# Side-chain choices in a minibinder against VapC

The binder covers a mostly helical surface of the tRNA(fMet)-specific endonuclease VapC, together with several adjoining loops. This surface mixes nonpolar side chains, glycines and prolines with charged residues of both signs. The binder has 69 residues and faces the target mainly with its second and third helices and its C-terminal tail.

Target sequence: MLKFMLDTNTCIFTIKNKPEHIRERFNLNTSRMCISSITLMELIYGAEKSLAPERNLAVVEGFISRLEVLDYDTQAAIHTGQIRAELARKGTPVGPYDQMIAGHAGSRGLVVVTNNLREFERIPGIRIEDWC

Starting binder sequence: RSERFEELLEEMAGYDDDEIAEKFDELREEYFDEMDEEVAEADSDEEAEAIADDYFDEFDDLFFAAFFR

Predicted starting complex, target first:
């Protein structure tokens, strides 16, 4: 049963194994982790724009083969819209992709794994863990 | 792209993966402290959103340039 949705930063730190304990945490949670297809889009963007796109795409492929990629669907969009409206009323900016990831996790009852506490703590109604 | 962005790109080109990981949280905090200051001075909600969008876009590019070297 899925429990954790990793944000893009956590994926990058896991790929690099920095800090060095993060892969242990990743390995302990096998079969309980996913990413949003929004995070997949960000990883593909980073790899494609790099100086070595073939190599970096292979790294991304190897990483995503070890977890589930969830399609960003209608329920994710509804939750994201609610979050976006609440943030607008507060006047507290959060990155648009972080909002979508939070809305996606919230729509599935998942915990967001992130070390970007500055932004994710601004988002109402989500649960957070920091594996870094 | 801002002058700060180009300076950070040059600085990180000299870092290994350990150095990037150690400094990433500090760089994020500094970058978004600047954003929050500019957003607080904005004359409208629309201006504040445009400022924030530029900072988020620029930082995403910085982050991926550091990782996918």
């Amino acid at each position: 049963m899925l429990k954790f949705m990793l944000d893009t930063n956590t994926c990058i730190f896991t790929i690099k194994n920095k800090p060095e304990h993060i892969r242990e945490r990743f390995n302990l949670n096998t079969s309980r982790m996913c990413i949003s297809s929004i995070t997949l889009m960000e990883l593909i963007y980073g790899a494609e724009k790099s100086l070595a796109p073939e190599r970096n795409l292979a790294v991304v492929e190897g990483f995503i083969s070890r977890l589930e990629v969830l399609d960003y669907d209608t329920q994710a969009a509804i939750h994201t819209g609610q979050i976006r409206a609440e943030l607008a009323r507060k006047g507290t900016p959060v990155g648009p992709y972080d909002q979508m990831i939070a809305g996606h996790a919230g729509s599935r009852g998942l915990v967001v794994v992130t070390n970007n506490l500055r932004e994710f703590e601004r988002i109402p109604g989500i649960r957070i863990e920091d594996w870094c | 792209r801002s002058e700060r962005f180009e300076e950070l790109l040059e600085e990180m080109a000299g870092y290994d993966d350990d150095e990037i990981a150690e400094k990433f949280d500090e760089l994020r905090e500094e970058y978004f402290d600047e954003m929050d200051e500019e957003v607080a001075e904005a004359d409208s909600d629309e201006e504040a959103e445009a400022i924030a969008d530029d900072y988020f876009d620029e930082f995403d590019d910085l982050f991926f340039a550091a990782f996918f070297r």

All structures and outcomes here are computed predictions rather than measurements, and real binding may differ. Each variant adds one mutation to the incumbent, the best design so far, and is compared with it. Residues belong to the binder unless identified as the target's.

1. Does F68K make this design a weaker binder of VapC? Yes, it is predicted to be far weaker. F68, in the tail, rests against target residues I12, G46, A47, N56 and V60. With lysine there, the binder cannot be placed reliably on the target, so no new contacts can be described. A charged side chain probably suits this largely nonpolar pocket poorly. The starting design remains the incumbent.

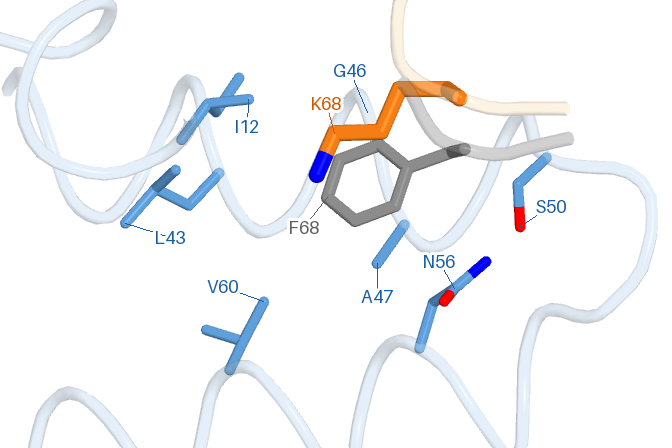
F68K, with the old side chain in gray, the new one in orange and target residues, including I12, G46, A47, N56 and V60, in blue. The close-ups each come from a single predicted structure, whose polar contacts are dashed; the description keeps to bonds found in a majority of the models.

2. Judge the F24G variant: does predicted binding drop? Yes, steeply. F24, in helix 2, has no consistent contact with the target, yet the variant yields no trustworthy bound arrangement. The cause may lie within the binder, since glycine removes a large side chain that could support the fold and also tends to destabilize helices. F24 stays.

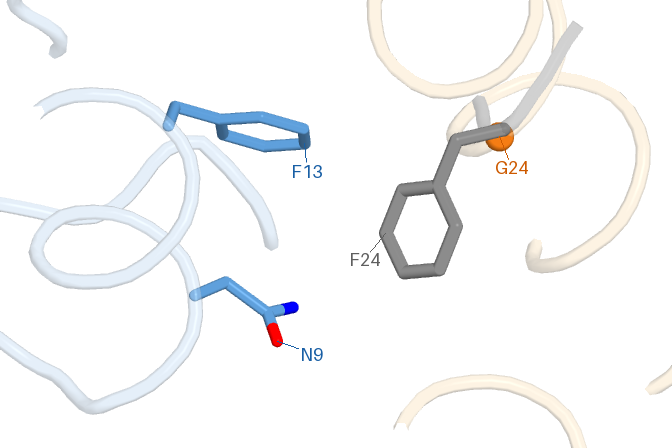
F24G, shown with target residues N9 and F13.

3. Does A21S strengthen or weaken the modelled complex? It does neither. A21, in helix 2, only grazes target F13 and K18. Serine sits more closely against that lysine, and F63 gains contact with target F13, but these adjustments bring no clear advantage. The mutation is not carried forward.

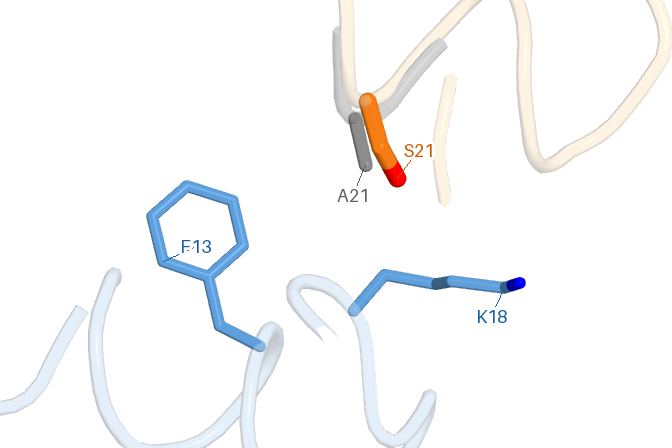
A21S beside target residues F13 and K18.

4. True or false: relative to the incumbent, F56H would favor binding. True, according to the prediction. F56, in helix 3, lies against target P93, V94, G95 and E119. Histidine still packs against target G95 and E119, and forms hydrogen bonds to the glycine's backbone and to the glutamate. A ring that can satisfy these polar groups plausibly fits better than a purely nonpolar one. Elsewhere, F32, D53 and F63 gain contact with target R122, P96 and F13, respectively, while M35 leaves target P93 and D36 loses its salt bridge to target R118. The F56H variant becomes the incumbent.

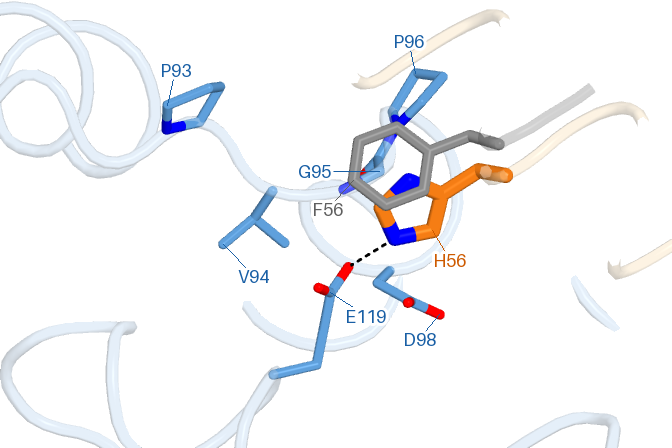
F56H among target residues P93, V94, G95, P96, D98 and E119.

5. Does D53Y make the incumbent a weaker binder? No, it is expected to make a stronger one. D53, in helix 3, touches target P96. Tyrosine keeps that contact and adds a hydrogen bond to target Q99. Meanwhile, D36 recovers its salt bridge to target R118, and F32 loses contact with target R122. Aromatic rings often stack well on proline, so a better partner for target P96 is a likely source of the gain. The incumbent now carries F56H+D53Y.

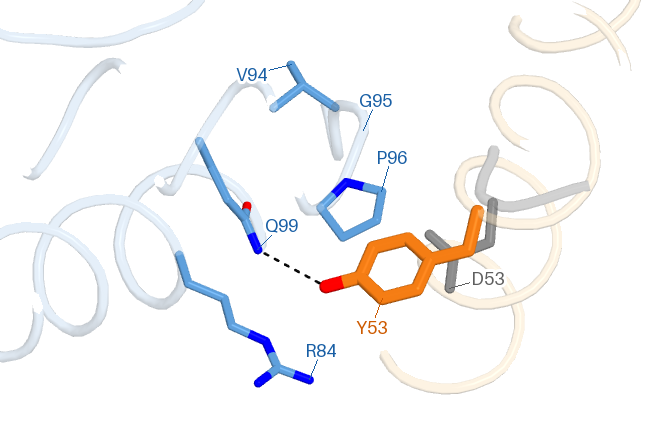
D53Y with target residues R84, P96 and Q99.

6. Consider the F68H variant: does binding to the target drop? Yes, it is predicted to drop. Histidine retains the backbone hydrogen bond that F68 makes to target N56, adds another hydrogen bond to that residue, and lies against target G46, S50 and N56. However, it gives up target I12, A47 and V60, and F64 separates from target Y45. The added polar contact apparently cannot repay the lost nonpolar packing. F68 is retained.

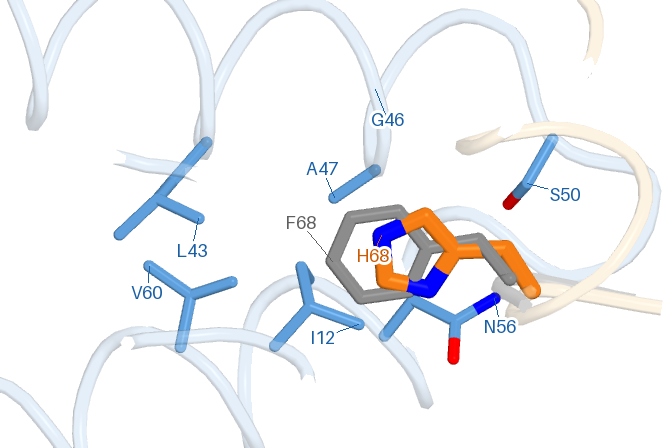
F68H amid target residues I12, G46, A47, S50, N56 and V60.

7. Does D17R strengthen or weaken the complex with VapC? It greatly weakens the computed complex. D17, in helix 2, rests against target K18, whereas arginine only brushes target K16 and K18. The neighboring D18 also stops packing against target K18, and Y53 loses its hydrogen bond to target Q99. Repulsion between the new positive charge and the two lysines is a reasonable explanation. The incumbent stands.

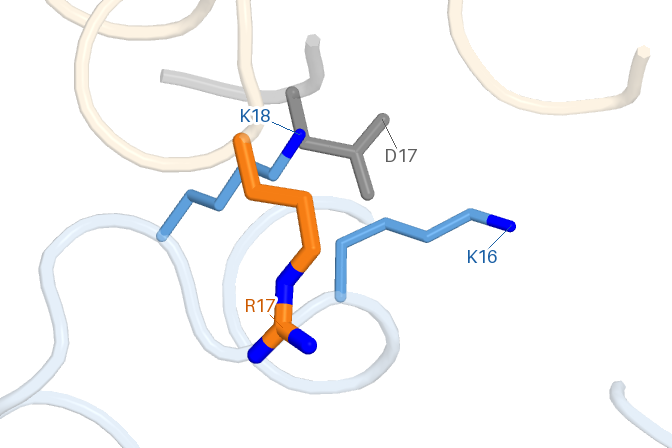
D17R near target residues K16 and K18.

8. True or false: D17T would improve on the incumbent's binding. False; predicted binding is essentially unaffected. Threonine lies against target K18 much as aspartate does. This suggests that position 17 does not need a negative charge, and that a small neutral side chain can serve beside the target's lysines. With no gain from the change, D17 stays.

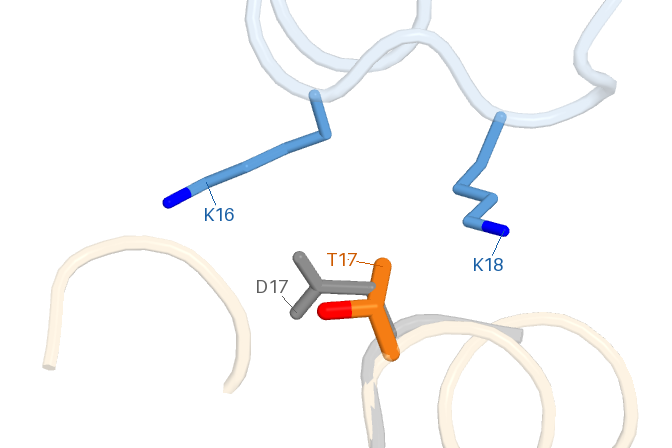
D17T alongside target residues K16 and K18.

9. Is the design a weaker binder with F68S? Yes, a much weaker one in the prediction. Serine preserves only the backbone hydrogen bond to target N56. All of the ring's packing against target I12, G46, A47, N56 and V60 disappears, as does the contact between F64 and target Y45. Serine is probably too small and too polar to fill the pocket, and the mutation is set aside.

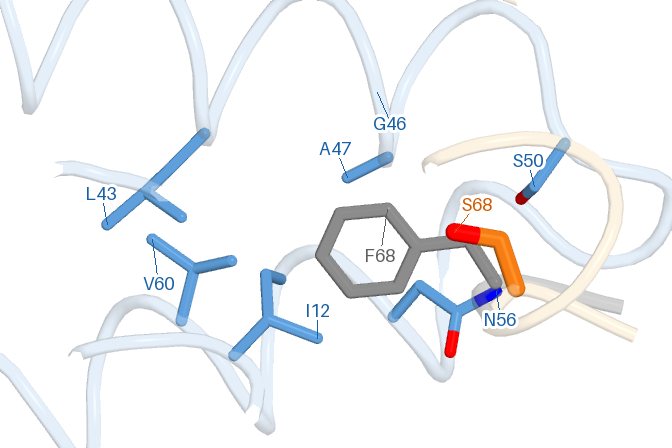
F68S with target residues I12, G46, A47, N56 and V60.

10. Judge the E49D variant: does modelled binding fall? Yes, it falls sharply. E49, in helix 3, forms a salt bridge with target R84 and leans on target P93. Aspartate has the same charge but is one carbon shorter, and it loses the bridge and scarcely reaches the proline. The hydrogen bond from Y53 to target Q99 also goes. Reach appears to matter here, since charge alone does not preserve the interaction. E49 is kept.

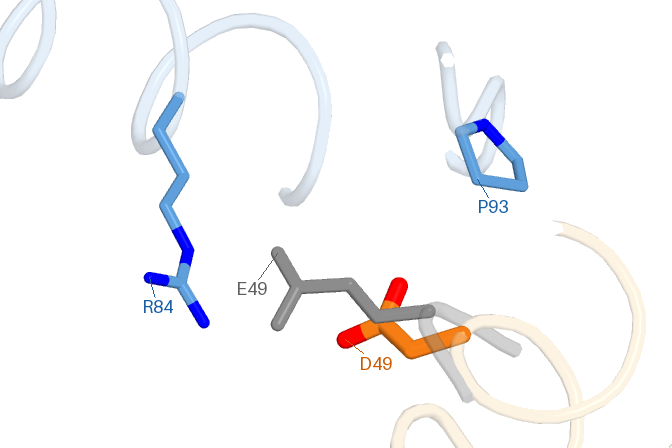
E49D near target residues R84 and P93.

11. Does F32E strengthen or weaken the predicted complex? Neither, to any clear degree. F32, in helix 2, lies along target R118. Glutamate maintains that contact and forms a salt bridge with target R122, but also comes close to the negative charge of target E119. The attraction and repulsion may roughly cancel. The incumbent is unchanged.

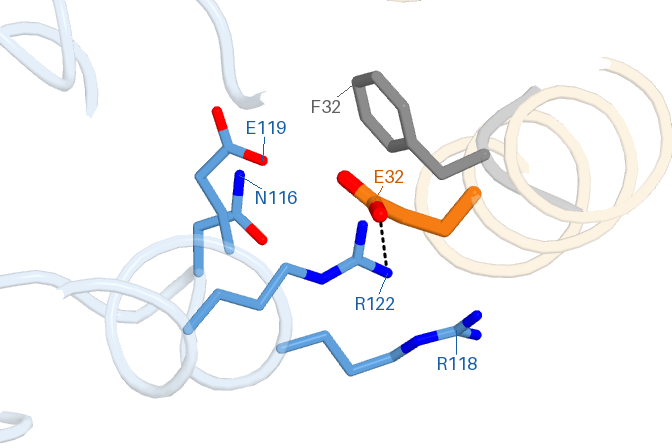
F32E beside target residues N116, R118, E119 and R122.

12. True or false: compared with the incumbent, R69A would favor binding. False; binding is expected to stay about the same. R69, the last residue, makes a backbone hydrogen bond to target R55, and alanine makes it too, which probably explains why the long side chain is dispensable. F64 loses contact with target Y45 at no evident cost. The incumbent keeps R69.

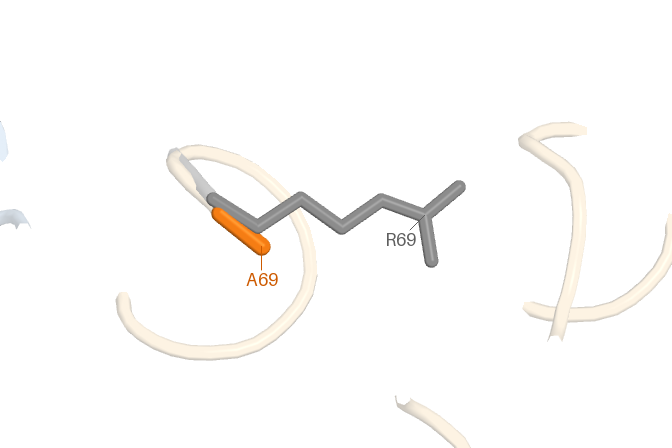
R69A, with no target residue near enough to be drawn.

13. Does A52L make this design a weaker binder? Yes, it is predicted to be weaker. A52, in helix 3, sits against target P93, and leucine extends the contact to target V94. Elsewhere, D17 gains a salt bridge to target K16 and D61 packs against target Y45, while Y53 loses its hydrogen bond to target Q99. Added contacts need not mean a better fit: the larger side chain may crowd the target loop and shift the helix. A52 stays.

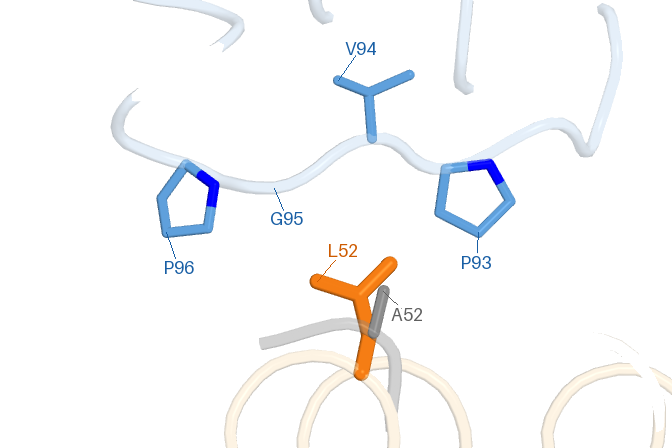
A52L next to target residues P93, V94, G95 and P96.

14. Assess the A48S variant: does computed binding drop? No, it holds steady. Alanine and serine at this helix 3 position both touch target P93, and no other contact changes. Their similar size probably allows the swap, while the hydroxyl finds no hydrogen-bond partner on the target. The mutation is not adopted.

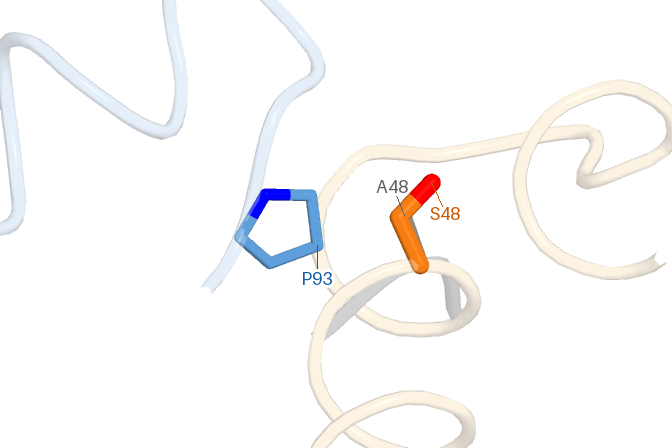
A48S beside target residue P93.

15. Does Y53F strengthen or weaken the complex with the target? It is predicted to do neither. Removing the hydroxyl eliminates the hydrogen bond to target Q99 but leaves the ring against target P96. The benefit of D53Y therefore seems to come from the ring. By the same reasoning, loss of this hydrogen bond is unlikely by itself to explain the setbacks with D17R, E49D and A52L. Y53 remains in the incumbent.

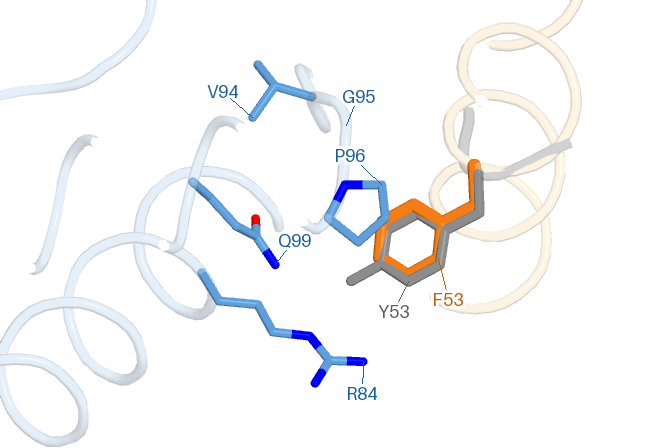
Y53F with target residues R84, P96 and Q99.

16. True or false: relative to the incumbent, F64A would favor binding. False; modelled binding is about the same. F64, in helix 3, contacts target T8, I12, E42, Y45 and G46, whereas alanine merely skims target I12 and G46. D61 also loses its hydrogen bond to target Y45, and F68 its contact with target A47. In return, D17 forms a salt bridge with target K16 and Y53 meets target G95. These gains might compensate, but the contacts do not readily explain why losing so much packing is tolerated. F64 is retained.

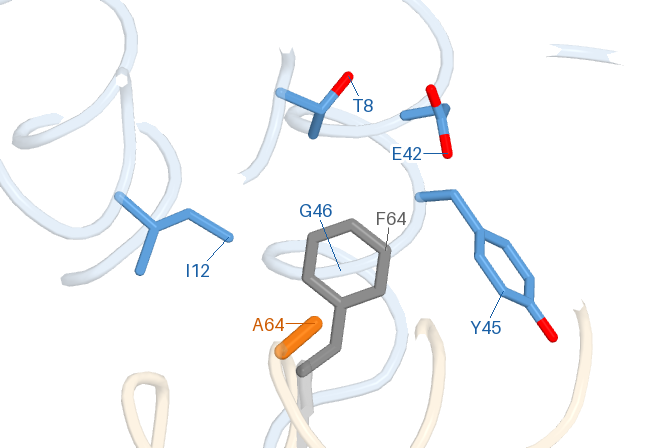
F64A among target residues T8, I12, E42, Y45 and G46.

17. Does A52M make the incumbent a weaker binder of VapC? Yes, it is expected to be far weaker. Like leucine, methionine reaches target V94 as well as the target P93 that alanine touches. M35 also comes against that proline, and Y53 loses its hydrogen bond to target Q99. Both larger side chains fare worse than alanine, which suggests that the helix needs a close approach to this loop. A52 is kept.

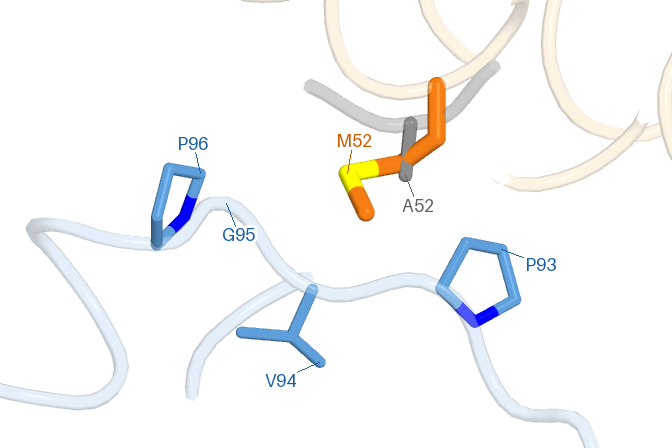
A52M next to target residues P93, V94, G95 and P96.

18. Judge the D45Y variant: does predicted binding drop? No, it climbs. The binder's D45, in helix 3, touches only target A88. Tyrosine spreads across target L87, A88, G91 and P93, where a helix runs into a loop. A broad aromatic ring probably covers this nonpolar patch better than a short, charged side chain can. The variant becomes the incumbent.

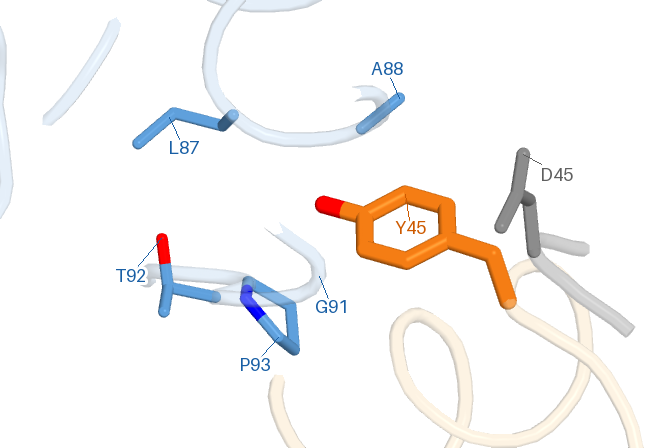
D45Y with target residues L87, A88, G91, T92 and P93.

The best design of the series carries D45Y+D53Y+F56H and is predicted to bind far better than the starting design.

Final binder sequence: RSERFEELLEEMAGYDDDEIAEKFDELREEYFDEMDEEVAEADSYEEAEAIAYDYHDEFDDLFFAAFFR

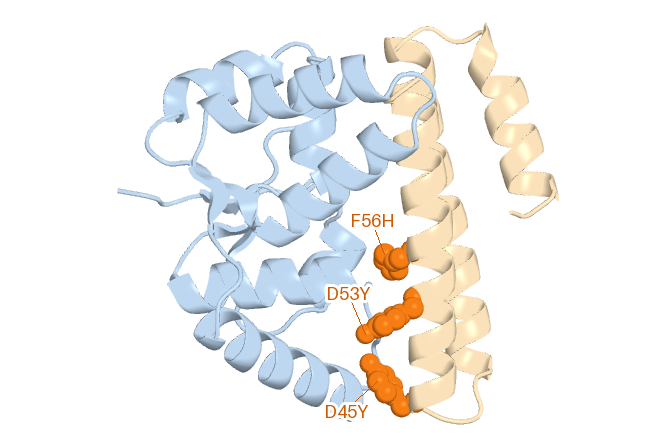
The whole final complex, with the target in pale blue, the binder in pale orange and the side chains changed by D45Y+D53Y+F56H as orange spheres.

The predictions favor a binder that matches its rings to the local chemistry of VapC. Position 68 calls for a large nonpolar side chain in the pocket formed by target I12, G46, A47, N56 and V60, where phenylalanine outperforms histidine and far outperforms serine and lysine. Along helix 3, the preferred residues are tyrosine at 45 over the patch around target L87 and P93, tyrosine or phenylalanine at 53 against target P96, and histidine at 56, where it can hydrogen-bond to target E119.

Predicted binding also benefits from glutamate at 49, long enough to reach target R84, and from a small residue at 52 beside target P93. E29, D33 and D36 form salt bridges with target R118, and D36 also with target R122, although no variant tests their contribution. Positions 21, 32, 48, 64 and 69 tolerate the replacements tried, and position 17 accepts threonine. The changes to avoid, by these predictions, are a positive charge at 17 near the target's lysines, a shorter acid at 49, extra bulk at 52, a polar residue at 68, and glycine in place of F24, which may support the binder's own fold.